The target is the histone acetyltransferase GCN5 from Eurotiomycetidae, possibly just one domain of it.

Target sequence: MDELARAPRHGPHFNELRRFLNQIQNHKQAWTFLSPVNKDEVPDYYNVITSPMDLSAMEQRLGQDSYTAPKDLVANLTLIFSNCRPYNDATTVYAKCANKLEKYMWSLIKEIPEWFDLLEE

Starting minibinder sequence: MEEFVRRIMKEEGIPESVFTDEEFDHLLEAFAHLAEDMGEEEKRETLRQFLHIFKKEMERRRR

Here is the predicted structure of the unmutated complex.
């Protein structure tokens, strides 16, 4: 057993979830969601949004094996998109980016037969 | 697209020096994709908003 230092083993879905999250993070419209909303720049955001979520938080949770199934990760992505609606009307850049990224997310899931249960909503 | 974005940046008072070359390339790609189905009026209004949000986000990441 001569393996050099490798990351600890993760749960059974880690590699596929990591690949999926990477595709989301690399999408052209992910840029507004890569980090938490800055309270100093949007002072009332956290008064309106009680369950904030962003892609950096999701990456951290993935690294901690907090996602036990694909549905849990997709639920957090859906939370990012649904958080846009109470704070941003449909004409805002944030809402438009969320719509593009959500459409992309579903297009990826449609290519993963093992995840087709998620399409039933 | 590049000429259009630079024109709107001038109208919005955003100097070209605000963005690095890499950031500007990212801006062009992201906006082109976002706006691909928009008519001209919506595209112009969306770009004004986009520029200010994008500028703040790039500045945030540099700190």
């Amino acid at each position: 057993m001569d393996e050099l230092a490798r990351a600890p083993r993760h749960g059974p879905h880690f590699n596929e979830l990591r690949r999926f999250l990477n595709q989301i993070q690399n999408h052209k419209q992910a840029w507004t969601f890569l980090s938490p909303v800055n309270k100093d720049e949007v002072p009332d955001y956290y008064n309106v949004i009680t369950s904030p979520m962003d892609l950096s938080a999701m990456e951290q949770r993935l690294g901690q094996d907090s996602y036990t199934a694909p549905k849990d990760l997709v639920a957090n992505l859906t939370l990012i998109f649904s958080n846009c609606r109470p704070y941003n009307d449909a004409t805002t850049v944030y809402a438009k980016c969320a719509n593009k990224l959500e459409k992309y997310m579903w297009s990826l899931i449609k290519e993963i037969p093992e995840w087709f249960d998620l399409l039933e909503e | 697209m590049e000429e259009f974005v630079r024109r709107i940046m001038k109208e919005e008072g955003i100097p070209e020096s605000v963005f690095t070359d890499e950031e500007f390339d990212h801006l062009l790609e992201a906006f082109a994709h976002l706006a691909e189905d928009m008519g001209e009026e919506e595209k112009r209004e969306t770009l004004r908003q986009f520029l200010h949000i994008f500028k703040k986000e790039m500045e945030r990441r540099r700190r």

Effects on binding are computed from predicted structures of the complex, and nothing here is measured.

The first candidate makes the binder swaps Ala30→Tyr/Gln49→His/Glu57→Tyr, and the predicted effect is strongly negative. In the starting design, helix 2 uses the backbone of Ala30 to hydrogen-bond to the target's Gln29. On helix 3, Gln49 lies against target Thr92 and Val93 and bonds to the Val93 backbone, while Glu57 touches target Trp31. The candidate has no reliable bound model. Three new rings may crowd the interface, but none can be blamed individually.

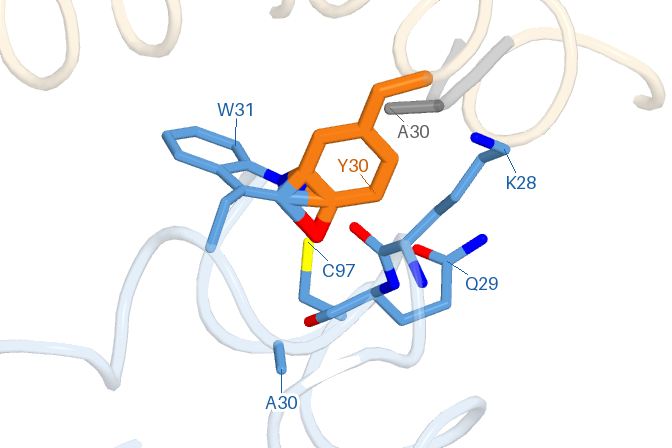
Ala30→Tyr near target Lys28, Gln29 and Trp31, with the old side chain gray, the new one orange and target residues blue. These views use one predicted model apiece and draw its polar contacts as dashes; only those that persist from model to model count as bonds in the text.

Arg7→Glu/Gln49→Glu has a neutral predicted effect, so the starting design remains the incumbent. Position 7, on helix 1, makes no lasting target contact with either charge. Glu49 is nearly the shape of glutamine and keeps both the packing on target Thr92 and Val93 and the backbone bond, which suggests that shape matters more than charge here.

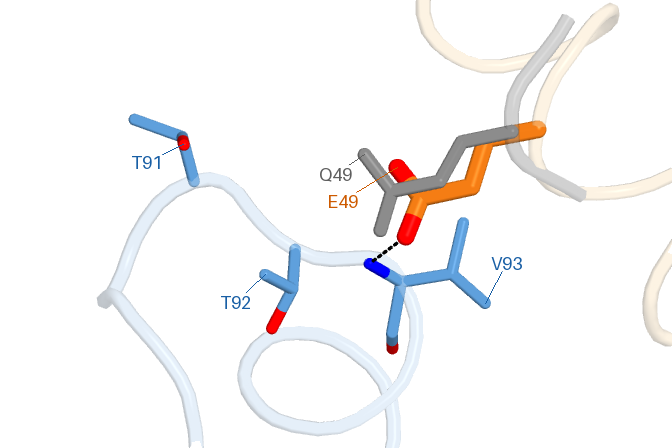
Gln49→Glu beside target Thr91, Thr92 and Val93.

With Leu34→Met/Ile53→Leu/Phe54→Leu, the predicted effect is sharply negative. Leu34 of helix 2 normally sits against the target's Gln29, Lys96 and Cys97. On helix 3, Ile53 covers target Trp31, Val93 and Tyr94, and Phe54 also meets Trp31. All three replacements are hydrophobic, yet the complex can no longer be modelled with confidence. This surface seems to need particular shapes as well as nonpolar character.

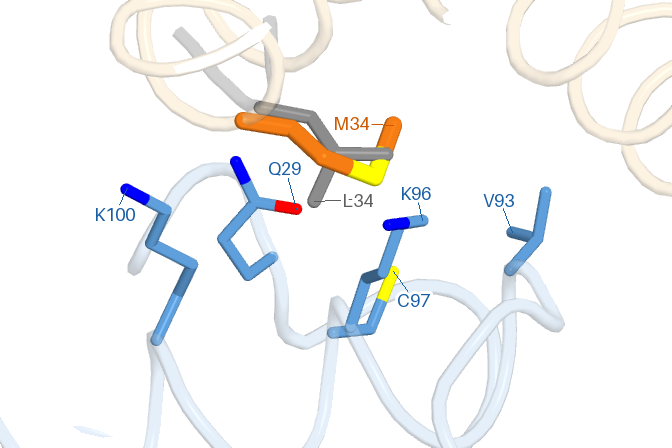
Leu34→Met among target Gln29, Val93, Lys96, Cys97 and Lys100.

Ala30→Ser/Ile53→Val comes out neutral in the prediction and is not kept. Ser30 preserves the backbone bond to target Gln29, and its small hydroxyl brings new hydrogen bonds to target Trp31 and the Lys28 backbone. The shorter Val53 still reaches target Trp31 and Tyr94 but loses Val93. A gain and a loss may be cancelling.

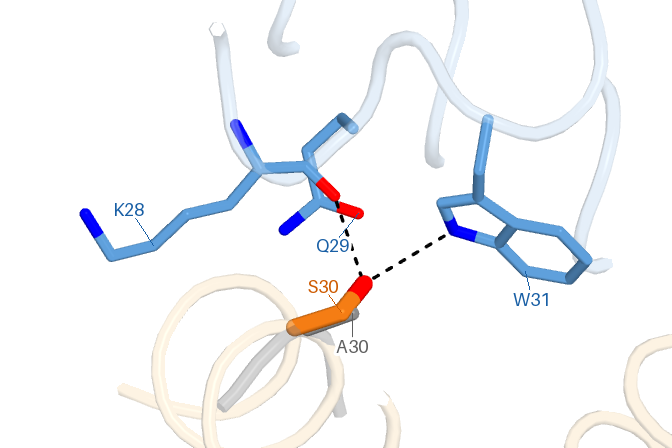
Ala30→Ser beside target Lys28, Gln29 and Trp31.

For His33→Asp/Gly39→Thr, the predicted effect is negligible. His33, on helix 2, rests on target Lys28 and Gln29. Asp33 stays on Lys28, hydrogen-bonds to Gln29 and bonds through its backbone to target Lys100, while loop position 39 stays off the target. Two salt bridges disappear, from binder Asp37 to Lys100 and from binder Glu42 to target Lys96, perhaps offsetting the new bonds.

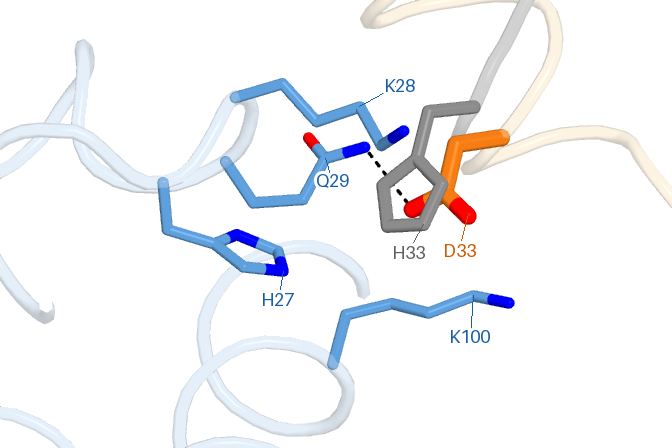
His33→Asp with target His27, Lys28, Gln29 and Lys100.

His26→Phe/Ala30→Ser/Gln49→Glu has a positive predicted effect, and all three swaps pass into a new incumbent. His26, on helix 2, only grazes target Trp31, whereas Phe26 settles against both Trp31 and Lys28. A nonpolar ring suits an indole and the hydrocarbon stretch of a lysine. Ser30 again forms its hydrogen bonds, and Glu49 keeps the glutamine's contacts. Binder Glu29 gains a salt bridge to target Lys28, while binder Asp37 loses its bridge to Lys100. Since Ser30 and Glu49 have each appeared in a neutral candidate, Phe26 is a plausible contributor, but the gain may need the combination.

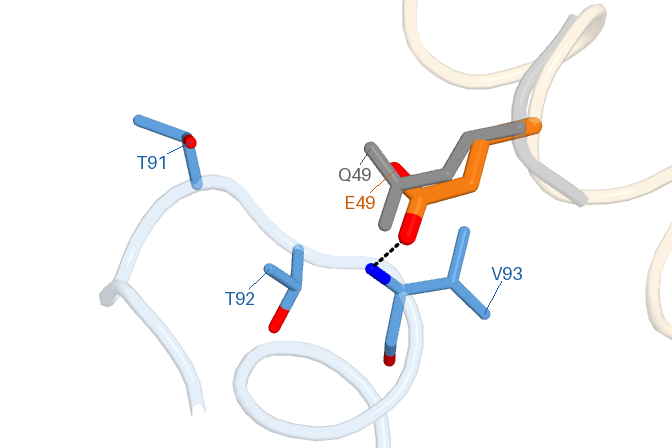
Gln49→Glu next to target Thr91, Thr92 and Val93.

The predicted effect of Ser30→Glu/Leu34→Met is heavily negative. No dependable pose emerges to replace the serine's bonds to target Lys28, Gln29 and Trp31, or the leucine's packing on Gln29, Lys96 and Cys97. Glutamate may be too long for the serine's niche, and flexible methionine may fit less well than branched leucine. Either could account for the loss.

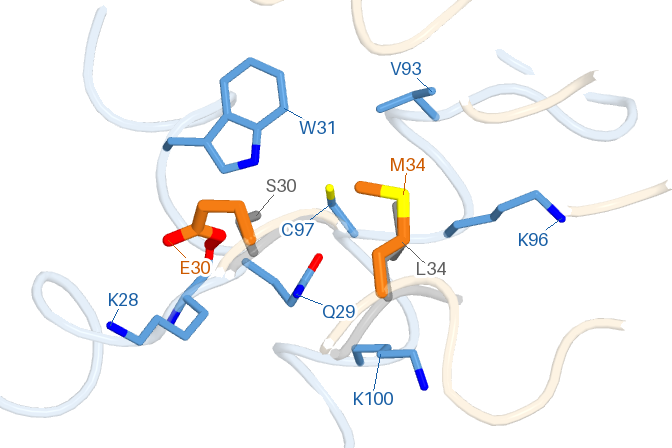
Ser30→Glu/Leu34→Met with target Lys28, Gln29, Trp31, Lys96 and Cys97.

Phe26→Tyr/Ser30→Trp/Phe54→Trp gives a strongly negative predicted effect. Tyr26 only brushes target Lys28 and Trp31, where phenylalanine sits firmly. Trp30 spreads over target Lys28, Gln29, Trp31 and Cys97, but gives up the serine's bonds to Lys28 and Trp31. Trp54 still touches Trp31, though binder Arg61 loses its bond to that residue's backbone. The added bulk probably disturbs a close fit, so touching more residues is not itself an advantage.

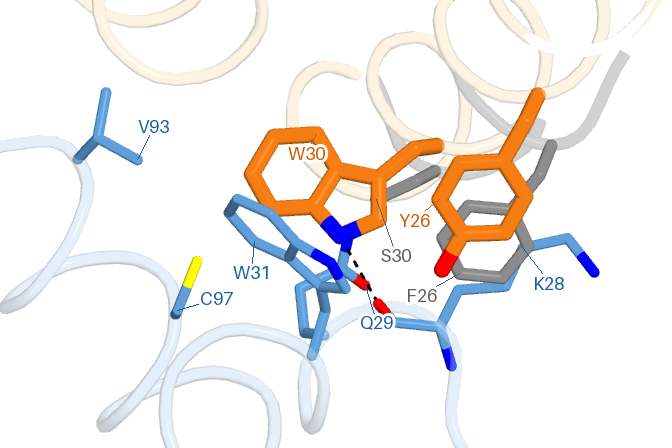
Ser30→Trp/Phe26→Tyr against target Lys28, Gln29, Trp31, Val93 and Cys97.

For Glu36→Asp/Phe50→Gln/Ile53→Trp, the prediction shows a large negative effect. Asp36, on helix 2, retains the salt bridge to target Lys100. Gln50, on helix 3, still meets target Trp31 and Val93, and Trp53 keeps Trp31 and Tyr94 but misses Val93. That loss alone explains little, since Val53 shares it in a neutral candidate. A polar amide on a nonpolar patch, or an oversized ring beside it, is a likelier cause.

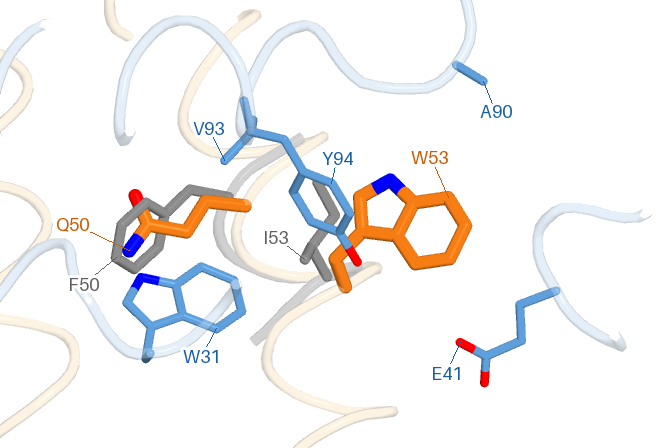
Ile53→Trp/Phe50→Gln near target Trp31, Val93 and Tyr94.

Phe50→Leu/Arg60→Tyr has a negative predicted effect. Leu50 touches the same target residues as phenylalanine, Trp31 and Val93, but offers a smaller, nonaromatic surface. Further along helix 3, position 60 trades a faint contact with target Ser35 and Pro36 for an equally faint one with Asn38. The contacts do not settle the cause, although a preference for phenylalanine at 50 would fit both replacements tried there.

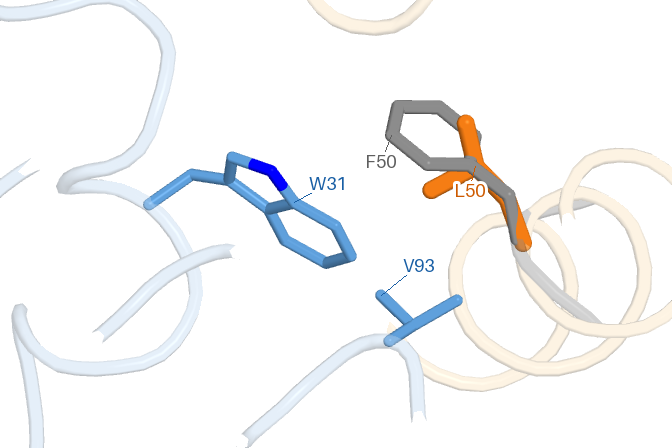
Phe50→Leu beside target Trp31 and Val93.

With Leu34→Val/Thr46→Ser, the predicted effect is severely negative, and the model finds no convincing bound arrangement. Both swaps shorten side chains that lie on the target's Lys96, one from helix 2 and one from helix 3. Valine may also fall short of target Gln29 and Cys97, and it favors a helix less than leucine does.

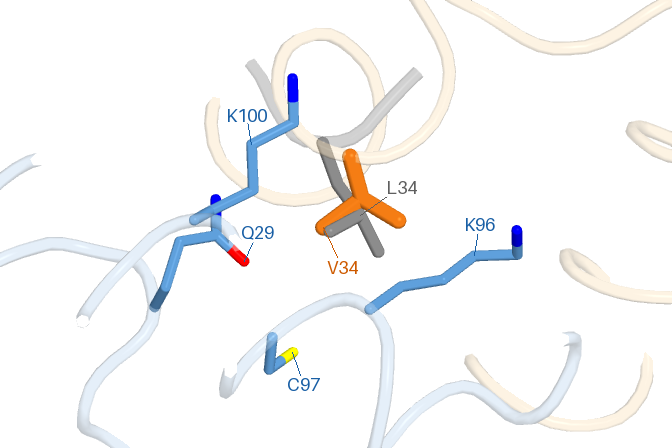
Leu34→Val with target Gln29, Lys96, Cys97 and Lys100.

Met9→Leu/His33→Gln yields a positive predicted effect and becomes the incumbent, carrying both swaps forward. Position 9, on helix 1, has no persistent target contact before or after. In the outgoing incumbent, His33 hydrogen-bonds to target Gln29 and, through its backbone, to Lys100. Gln33 keeps the backbone bond and exchanges the other for packing on target Lys28. A flexible, uncharged side chain may lie more comfortably along that lysine, though Leu9 could also help through the binder's own fold.

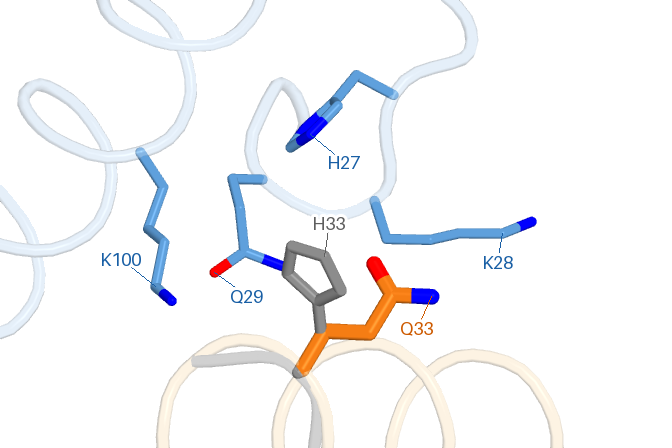
His33→Gln with target His27, Lys28, Gln29 and Lys100.

Ala35→Ser/Met38→Leu is neutral in its predicted effect and is set aside. Position 35, on helix 2, does not engage the target. In the following loop, Leu38 leans on target Lys96 just as methionine does, so either nonpolar side chain appears adequate against the lysine's hydrocarbon chain.

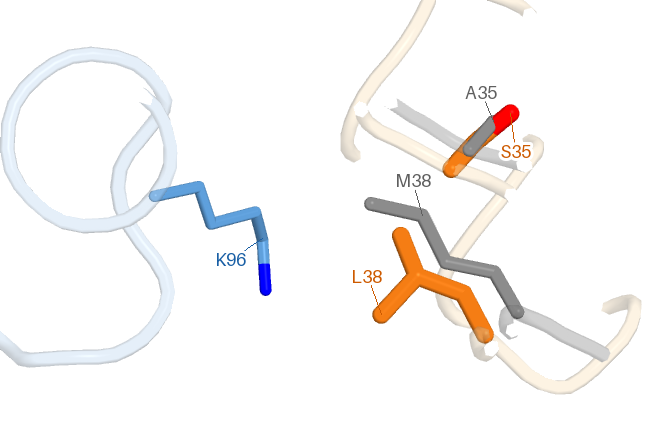
Met38→Leu/Ala35→Ser, shown with target Lys96.

Phe4→Leu/Met38→Leu/Lys56→Pro also has essentially no predicted effect. Position 4, on helix 1, stays clear of the target, and Leu38 again covers target Lys96. Pro56 gives up the lysine's contact with target Glu41, suggesting that this contact is dispensable. Proline usually disrupts a helix, however, so its tolerance in helix 3 deserves caution.

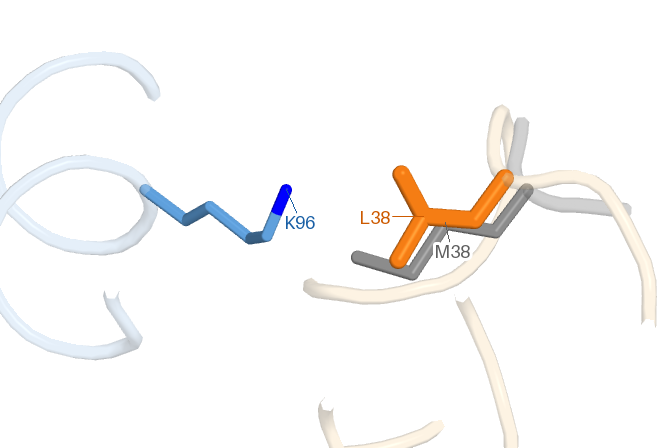
Met38→Leu against target Lys96.

For Leu34→Ile/Glu42→Val/Glu49→Gln, the predicted effect is decidedly negative, and the drop is large. Ile34 holds on to target Gln29 and Lys96 but no longer reaches Cys97. Val42, on helix 3, cannot form the glutamate's salt bridge to Lys96 and leaves the interface. Gln49 keeps its grip on target Val93 but loses Thr92. Earlier neutral candidates lose the same salt bridge or interchange glutamine and glutamate at 49, so suspicion falls mainly on Ile34, without proof.

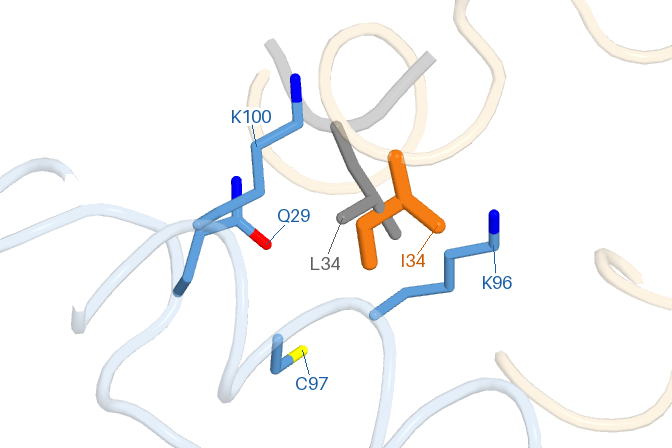
Leu34→Ile among target Gln29, Lys96, Cys97 and Lys100.

The predicted effect of Pro15→Glu/Met38→Leu is neutral. Loop position 15 makes no regular target contact with either residue, and Leu38 reproduces the methionine's packing on target Lys96.

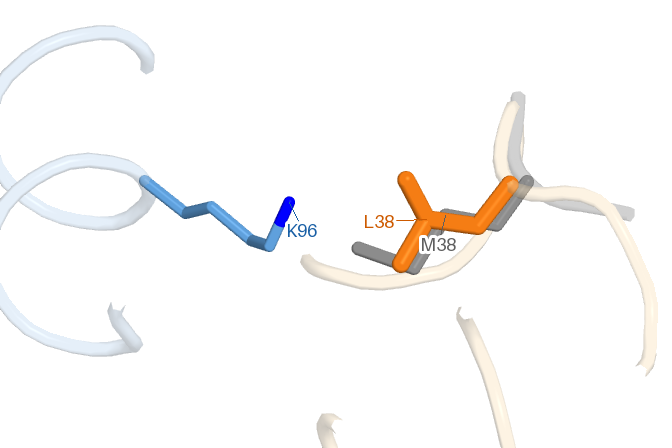
Met38→Leu next to target Lys96.

Arg7→Glu/Met38→Leu makes no appreciable predicted difference, and the incumbent stands. Reversing the charge at position 7 again creates no target contact, while leucine at 38 once more matches methionine on target Lys96.

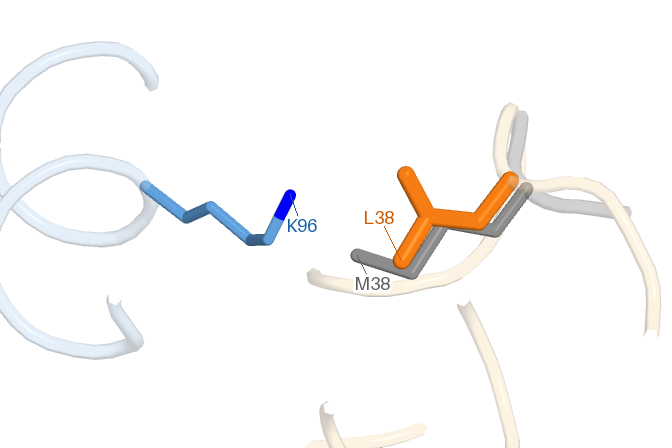
Met38→Leu beside target Lys96.

With Glu29→Gln/Gln33→Met, both on helix 2, the predicted effect is close to nil, and neither swap is kept. Binder Gln29 still lies on target Lys28, with a hydrogen bond replacing the salt bridge. Met33 retains the Lys28 packing and the backbone bond to target Lys100, and also touches target Gln29. Reaching Lys28 may matter more at these positions than carrying a particular charge or polar group.

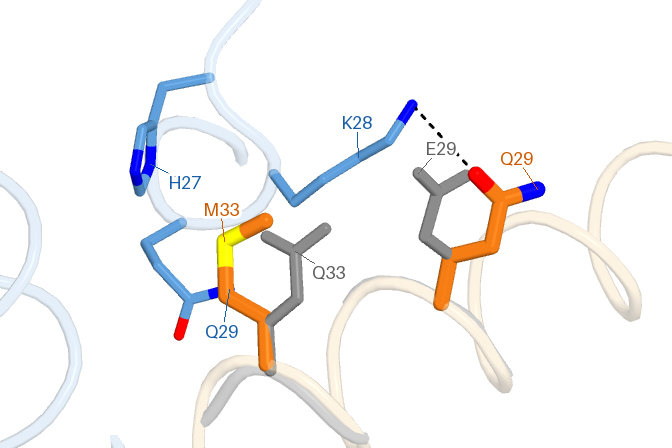
Gln33→Met/Glu29→Gln with target His27, Lys28 and Gln29.

The best design overall is this incumbent, which carries Met9→Leu/His26→Phe/Ala30→Ser/His33→Gln/Gln49→Glu. Relative to the start, the predicted effect is strongly positive, and the interface is modelled with confidence.

Final sequence: MEEFVRRILKEEGIPESVFTDEEFDFLLESFAQLAEDMGEEEKRETLREFLHIFKKEMERRRR

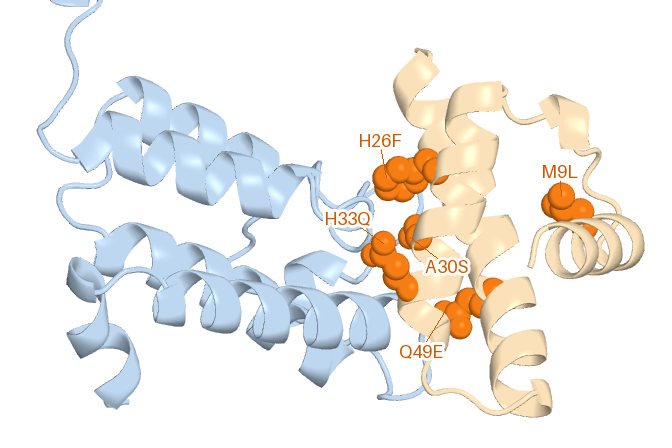
The final complex, with the target pale blue, the binder pale orange and side chains that differ from the start as orange spheres.

The predictions favor a binder that surrounds the target's Trp31 and neighboring Val93 with well-fitted nonpolar side chains: Phe26 from helix 2, and Phe50, Ile53 and Phe54 from helix 3. Position 30 appears to need a small residue, with serine supplying hydrogen bonds to target Trp31 and the Lys28 backbone. Leucine is the favored choice at 34, against target Gln29, Lys96 and Cys97. Every candidate that replaces it fares far worse, although each includes other swaps.

Around this core, the favored design meets the target's lysines with both packing and acidic groups. Binder Glu29 and Gln33 attend Lys28, binder Met38, Glu42 and Thr46 attend Lys96, and binder Glu36 pairs with Lys100. Glutamate or glutamine at 49 bonds to the target's Val93 backbone. Near the end of helix 3, Glu57 touches target Trp31, Arg61 bonds to its backbone, and Arg60 pairs with target Glu41.

The predictions leave room for variation at binder positions 29, 33 and 38, and at the sampled sites away from the target. They argue against large side chains at 30, smaller or polar replacements for Phe50, tryptophan at 53 or 54, and assuming that one hydrophobic residue can stand in for another in the core.